Scientist: The surface this nanobody covers is one face of a helix and a neighbouring strand on a DUF2188 domain-containing protein from Halieaceae.

The target sequence is: MTDVYVIRNQLGHYWGKSKAWVSGSEPKKVLRTKHEDEAVNTLFELSSKDVELRGAVVSAELSERGEPIVEVSAVPLPSAEDDIEAGEPEAIVEVEPAPTLQPETN

The starting binder is: QLQLVESGGGLVQAGGSLRLSCTASGRISYSGWFRQGPGKEREFVARINSISGSTYYADSVKGRFTISRDNAKNTLYLQMNSLKSEDTAVYYCAAVPIPILPNNVRELSWGKGTRVTVSS

Numbering runs sequentially along each chain, without an antibody scheme. How do the two meet?

Colleague: The binder lies across the target's helix from E36 to S48, while its CDR3 loop runs beside the target's strand from A56 to S59. All the structures and effects I describe are computed predictions, plausible but unconfirmed by measurement.

Scientist: Binder R106, in CDR3, has a salt bridge to target E36 and a backbone hydrogen bond to target V57. Would R106P hurt how this binder sticks?

Colleague: Yes, it's predicted to hurt, and no reliable bound arrangement emerges. Proline has neither a positive charge nor a backbone NH, so it could disrupt both interactions. The start remains the parent sequence.

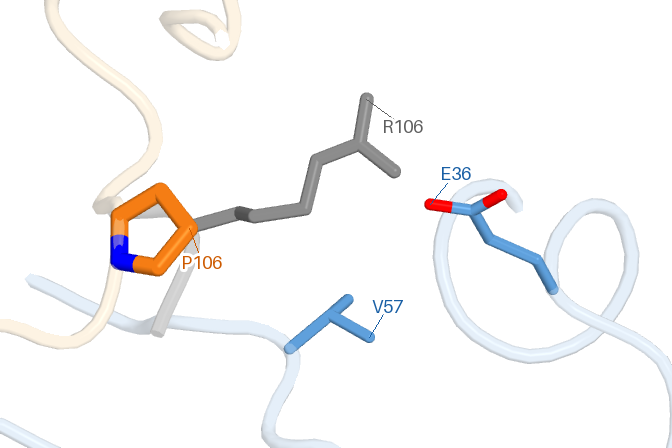
R106P is overlaid on the earlier pose near target E36 and V57, with the old side chain gray, the new one orange and target residues blue. Throughout, dashed lines are the polar contacts of just the one model drawn; some don't hold up in repeat predictions, and the text doesn't count them.

Scientist: Next door, binder E107 rests against target A56. What happens to affinity with E107D?

Colleague: Predicted affinity rises, and this becomes the parent sequence. D107 only grazes target G55 and A56, while binder R106 now nestles against target E36. The shorter acid may let its neighbour settle more comfortably.

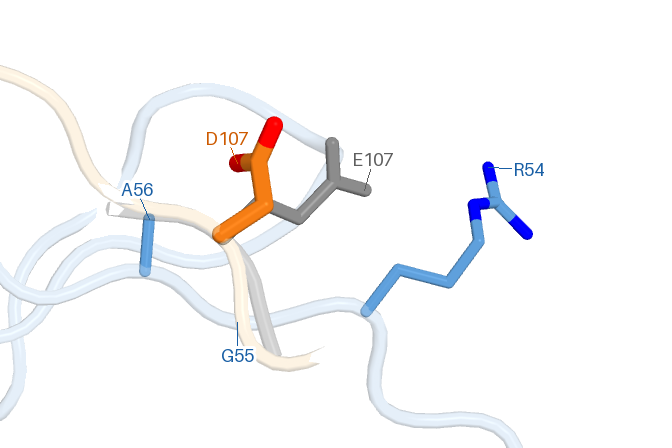
E107D is shown with target R54, G55 and A56.

Scientist: Binder N104 pairs backbone to backbone with target S59. Up, down or flat: how does N104P affect binding?

Colleague: Down, in the prediction, with the binder's placement uncertain. Proline probably interferes with the backbone geometry and hydrogen bonding that strand pairing needs. N104 stays.

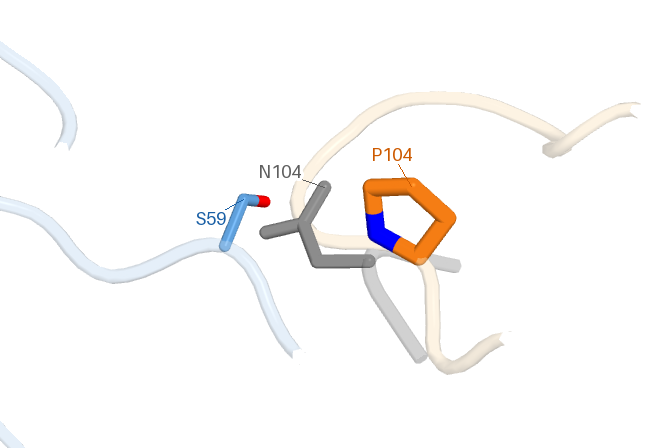
N104P is shown beside target S59.

Scientist: N104I/R106Q changes both that partner of target S59 and the arginine touching target E36 and V57. Would it be a gain or a loss?

Colleague: A large predicted loss, with no dependable complex. Glutamine cannot form the salt bridge, and branched isoleucine may fit poorly, but their separate effects can't be read from this pair.

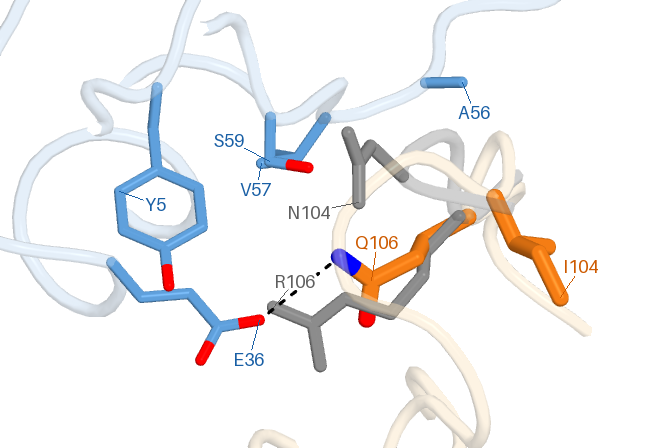
N104I/R106Q is shown among target Y5, E36, A56, V57 and S59.

Scientist: Binder V96, early in CDR3, just brushes target F44. Would V96Y hurt binding?

Colleague: Yes, it's expected to hurt badly. The binder finds no convincing position, perhaps because tyrosine's ring needs more room than the helix leaves here.

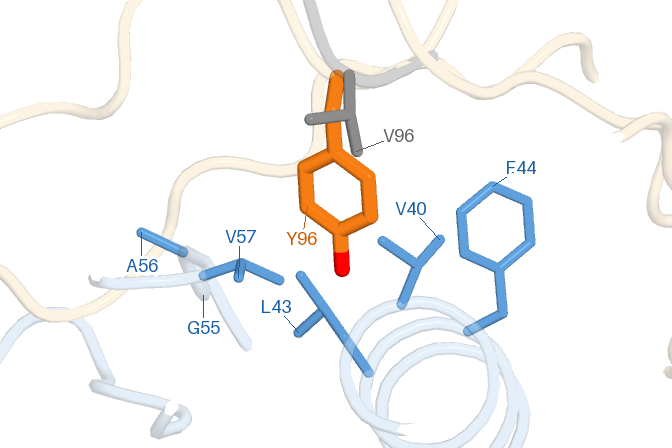
V96Y is overlaid on the earlier pose near target V40, L43 and F44.

Scientist: Binder R47 hydrogen-bonds to target N41 and leans on it. Binder L108 sits against target L43 and F44, with a backbone bond to G55. What happens to affinity with R47K/L108D?

Colleague: Predicted affinity falls sharply, and the new contacts are uncertain. Lysine has less reach than arginine, and aspartate brings charge to a hydrophobic patch. Either or both could be responsible.

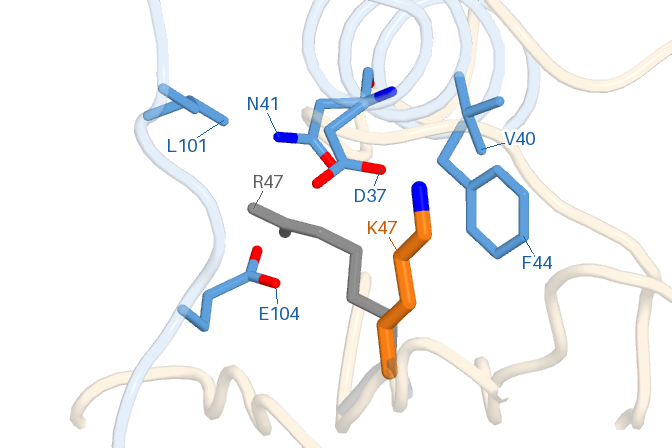
The R47K edit is overlaid on the earlier pose near target D37, V40, N41 and F44.

Scientist: Binder G32, just past CDR1, lightly touches target F44. Is binding up, down or flat with G32I?

Colleague: Far down, as modelled, with no trustworthy placement. Glycine's lack of a side chain probably leaves space for the target's ring, which isoleucine would crowd.

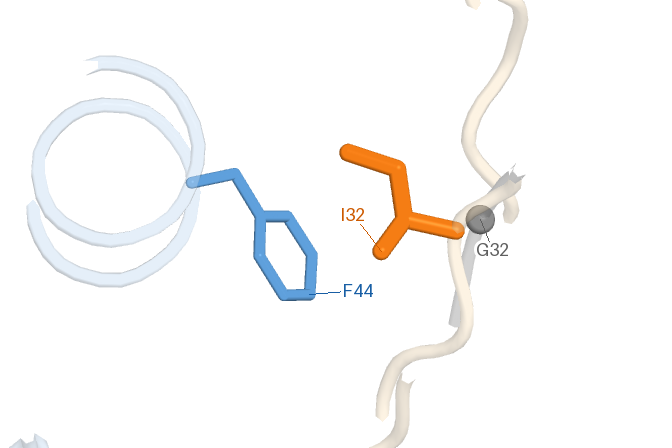
G32I is shown beside target F44.

Scientist: Binder S31 also skims target F44, while binder Y56, by CDR2, has no lasting target contact. Would S31G/Y56T be a gain or a loss?

Colleague: A large predicted gain, so both edits join E107D in the parent sequence. G31 still only skims target F44, T56 makes no consistent contact, and binder R106 loses its close packing against target E36 while keeping the salt bridge. These contacts don't explain the gain.

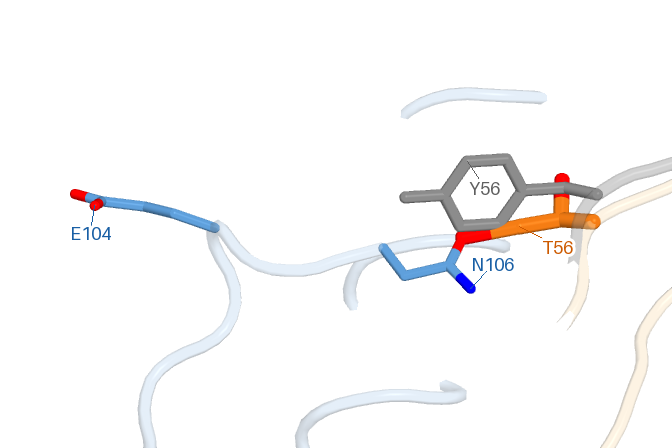
The Y56T edit is shown with target E104 and N106.

Scientist: G31S restores serine at that light contact with target F44, leaving binder T56 in place. Would it hurt?

Colleague: Yes, it's predicted to hurt a great deal, so glycine itself matters in this background. Serine still brushes target F44, but binder Y30 no longer rests on target E36. Glycine may allow a backbone shape that seats the neighbouring tyrosine.

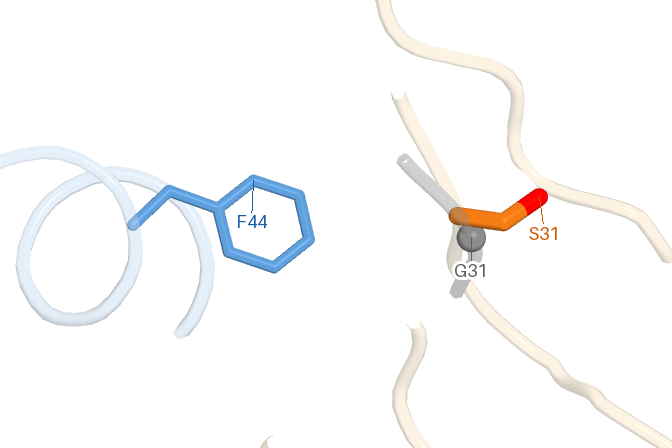
G31S is shown next to target F44.

Scientist: Back in CDR3, V105 lies against target R8 and V58. What happens to affinity when V105W is introduced?

Colleague: Computed affinity falls steeply. Tryptophan keeps both partners and adds target A56, so the contacts alone don't account for it. Its bulk may strain the pairing with the target's strand.

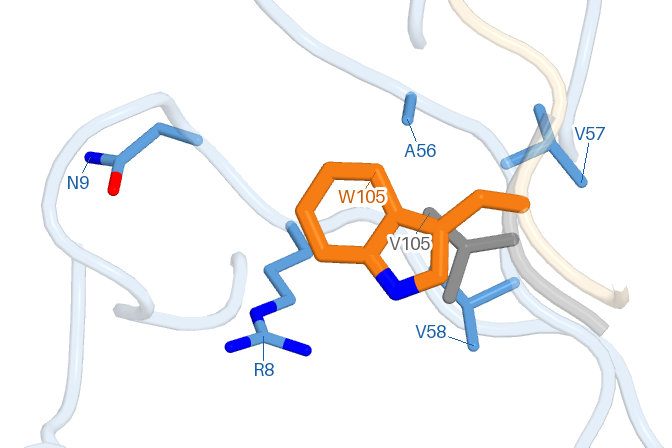
V105W is shown with target R8, A56 and V58.

Scientist: V105F replaces the same valine beside target R8 and V58 with a single ring. Up, down or flat?

Colleague: Well down, by prediction, and without a clear binding arrangement. With both aromatics faring poorly, the site seems to suit something compact.

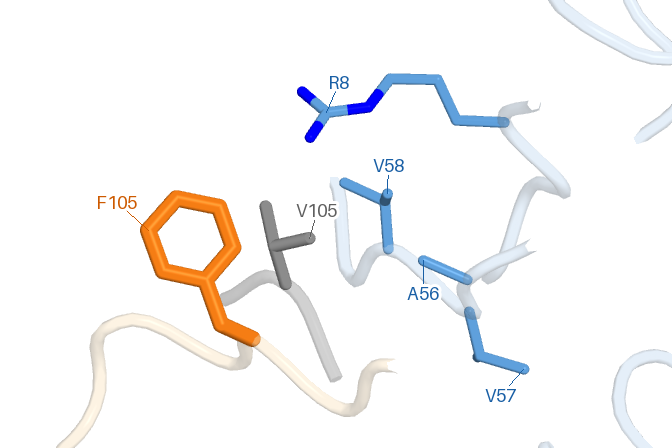
V105F is overlaid on the earlier pose near target R8, A56, V57 and V58.

Scientist: V105L/L108D changes that valine along with the leucine touching target L43, F44 and G55. A gain or a loss?

Colleague: A heavy predicted loss, with no reliable complex to inspect. Both designs containing L108D do badly, which fits a cost for burying charge. It never appears alone, though, and leucine could also be too large at binder position 105.

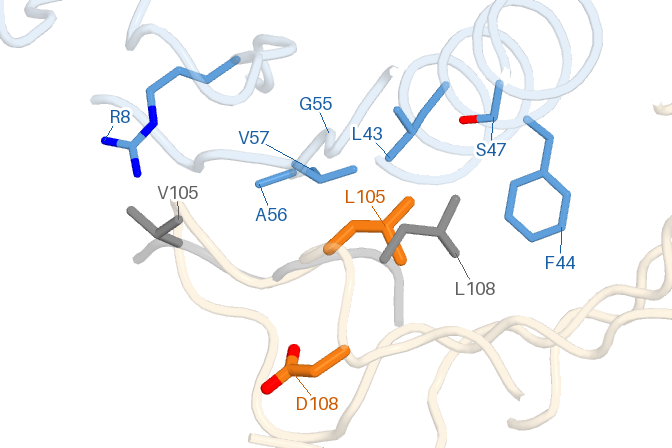
V105L/L108D is overlaid on the earlier pose near target R8, L43, F44 and G55.

Scientist: In the current parent sequence, R47 hydrogen-bonds to target N41 and lies against both N41 and F44 on the helix. Would R47G hurt?

Colleague: Yes, it's predicted to hurt severely. Glycine keeps no stable contact with the target. Arginine probably serves twice here, offering a polar tip to the asparagine and a long side chain to the ring.

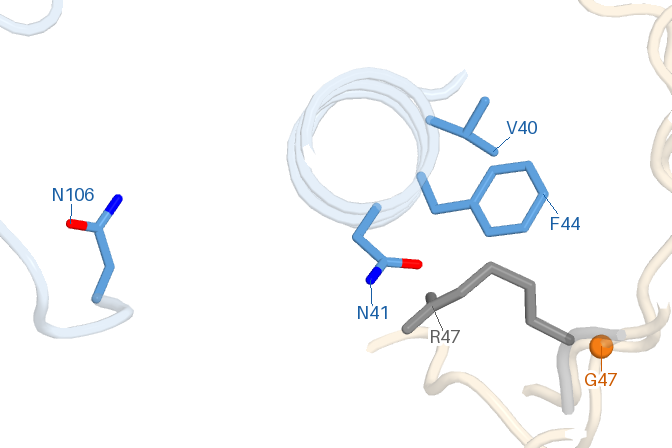
R47G is shown with target V40, N41 and F44.

Scientist: Binder Y30, in CDR1, covers target E36, D37 and V40 and hydrogen-bonds to D37. What does Y30L do to affinity?

Colleague: Modelled affinity falls a long way. Leucine retains only target V40. Binder N49 also loses its hydrogen bond to target D37, and binder V105 its contact with target R8, although binder A94 now meets target F44. Tyrosine's ring and hydroxyl may help position the whole interface.

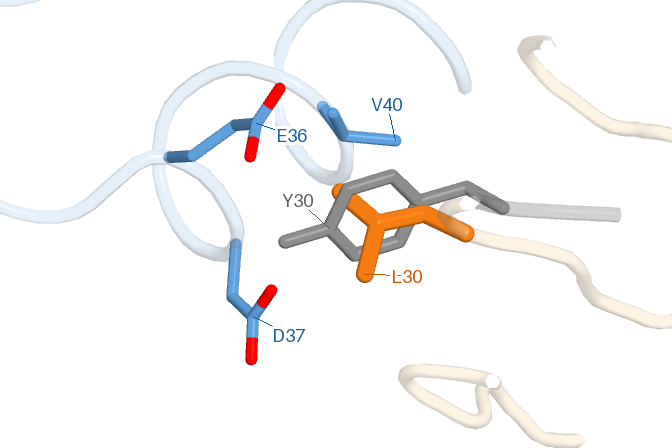
Y30L is shown with target E36, D37 and V40.

Scientist: Besides its backbone pairing with target S59, binder N104 now rests on that residue and hydrogen-bonds to its backbone through the side chain. Up, down or flat for N104Y?

Colleague: Sharply down, the prediction says. Only the backbone pairing survives. Asparagine's short amide probably reaches a partner that tyrosine's distant hydroxyl cannot.

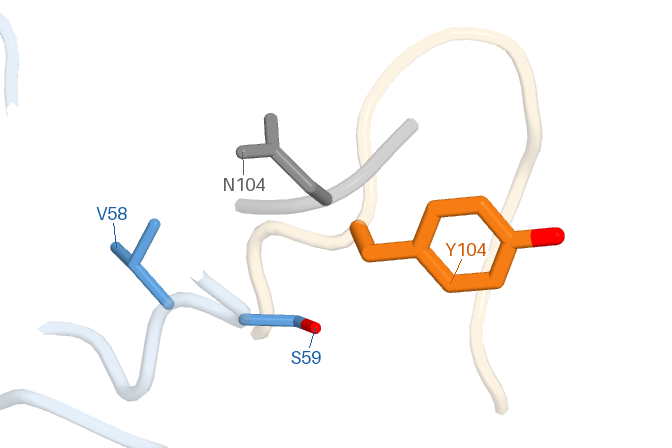
N104Y is shown beside target V58 and S59.

Scientist: Binder P99, in CDR3, has no persistent contact with the target. Would P99R be a gain or a loss?

Colleague: A predicted gain, and it enters the parent sequence. R99 forms a salt bridge with target D3, and the backbone of the binder's own F44 gains a hydrogen bond to target S48. The long, positive side chain likely helps by reaching an acid that proline could not engage.

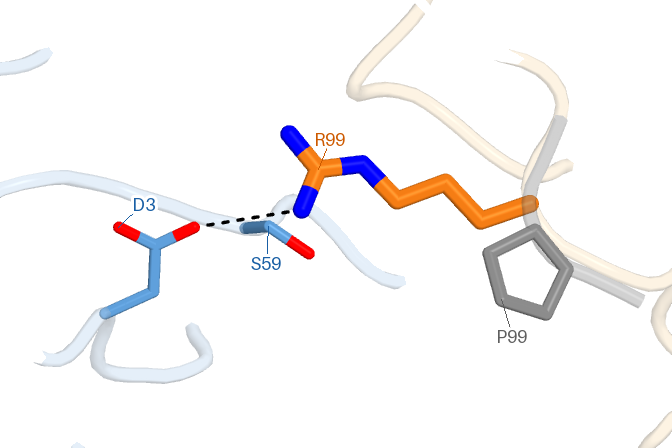
P99R is shown with target D3 and S59.

Scientist: Binder R47 bonds to target N41 and lies against N41 and F44, while binder N49, in CDR2, bonds to target D37. Would R47F/N49S hurt?

Colleague: Yes, it's expected to hurt greatly, leaving the bound arrangement unresolved. Phenylalanine cannot supply arginine's hydrogen bond, and serine may fall short of target D37, but neither edit can be singled out.

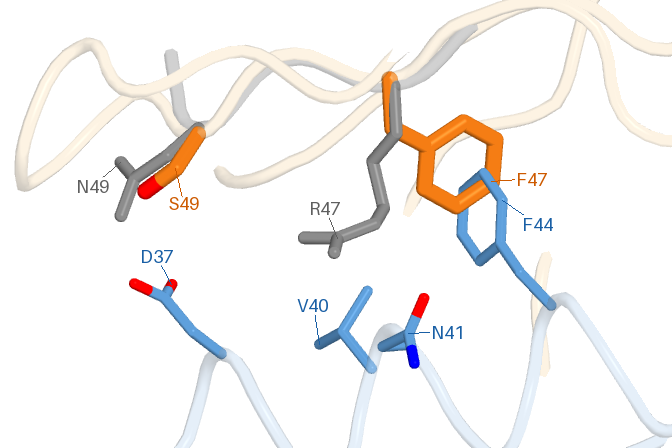
R47F/N49S is overlaid on the earlier pose near target D37, V40, N41 and F44.

Scientist: Which design comes out best overall?

Colleague: The one carrying S31G/Y56T/P99R/E107D. It is predicted to bind far better than the start, and its interface is modelled with confidence.

Its sequence is: QLQLVESGGGLVQAGGSLRLSCTASGRISYGGWFRQGPGKEREFVARINSISGSTTYADSVKGRFTISRDNAKNTLYLQMNSLKSEDTAVYYCAAVPIRILPNNVRDLSWGKGTRVTVSS

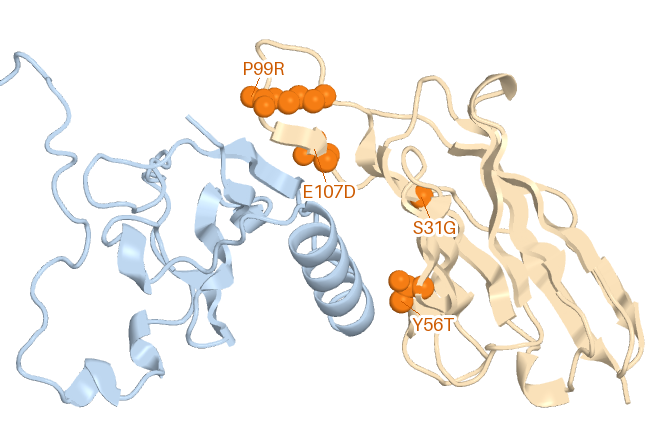
The whole final complex is shown with the target pale blue, the binder pale orange and the side chains that differ from the start as orange spheres.

Scientist: So what does this target want from a binder?

Colleague: Along the helix, the predictions favor polar partners beside hydrophobic cover. Binder Y30 lays a ring over target V40 and joins binder N49 in hydrogen-bonding to target D37, while binder R47 bonds to target N41. Binder F34, F44, R47 and L108 surround target F44, and binder R42 and W110 meet the helix at target S47.

Along the strand and the loop leading into it, they favor backbone pairing through binder N104, R106 and L108, with a short amide at 104, a compact valine at 105 and the shorter acid at 107. Arginines at binder positions 99 and 106 complement target D3 and E36, and glycine suits binder positions 31 and 32.

In the binder, they argue against proline at 104 or 106, bulky replacements at 32, 96, 104 or 105, and giving up the hydrogen-bonding side chains at 30 and 47. Charge at 108 also looks best avoided, though that rests on paired edits alone.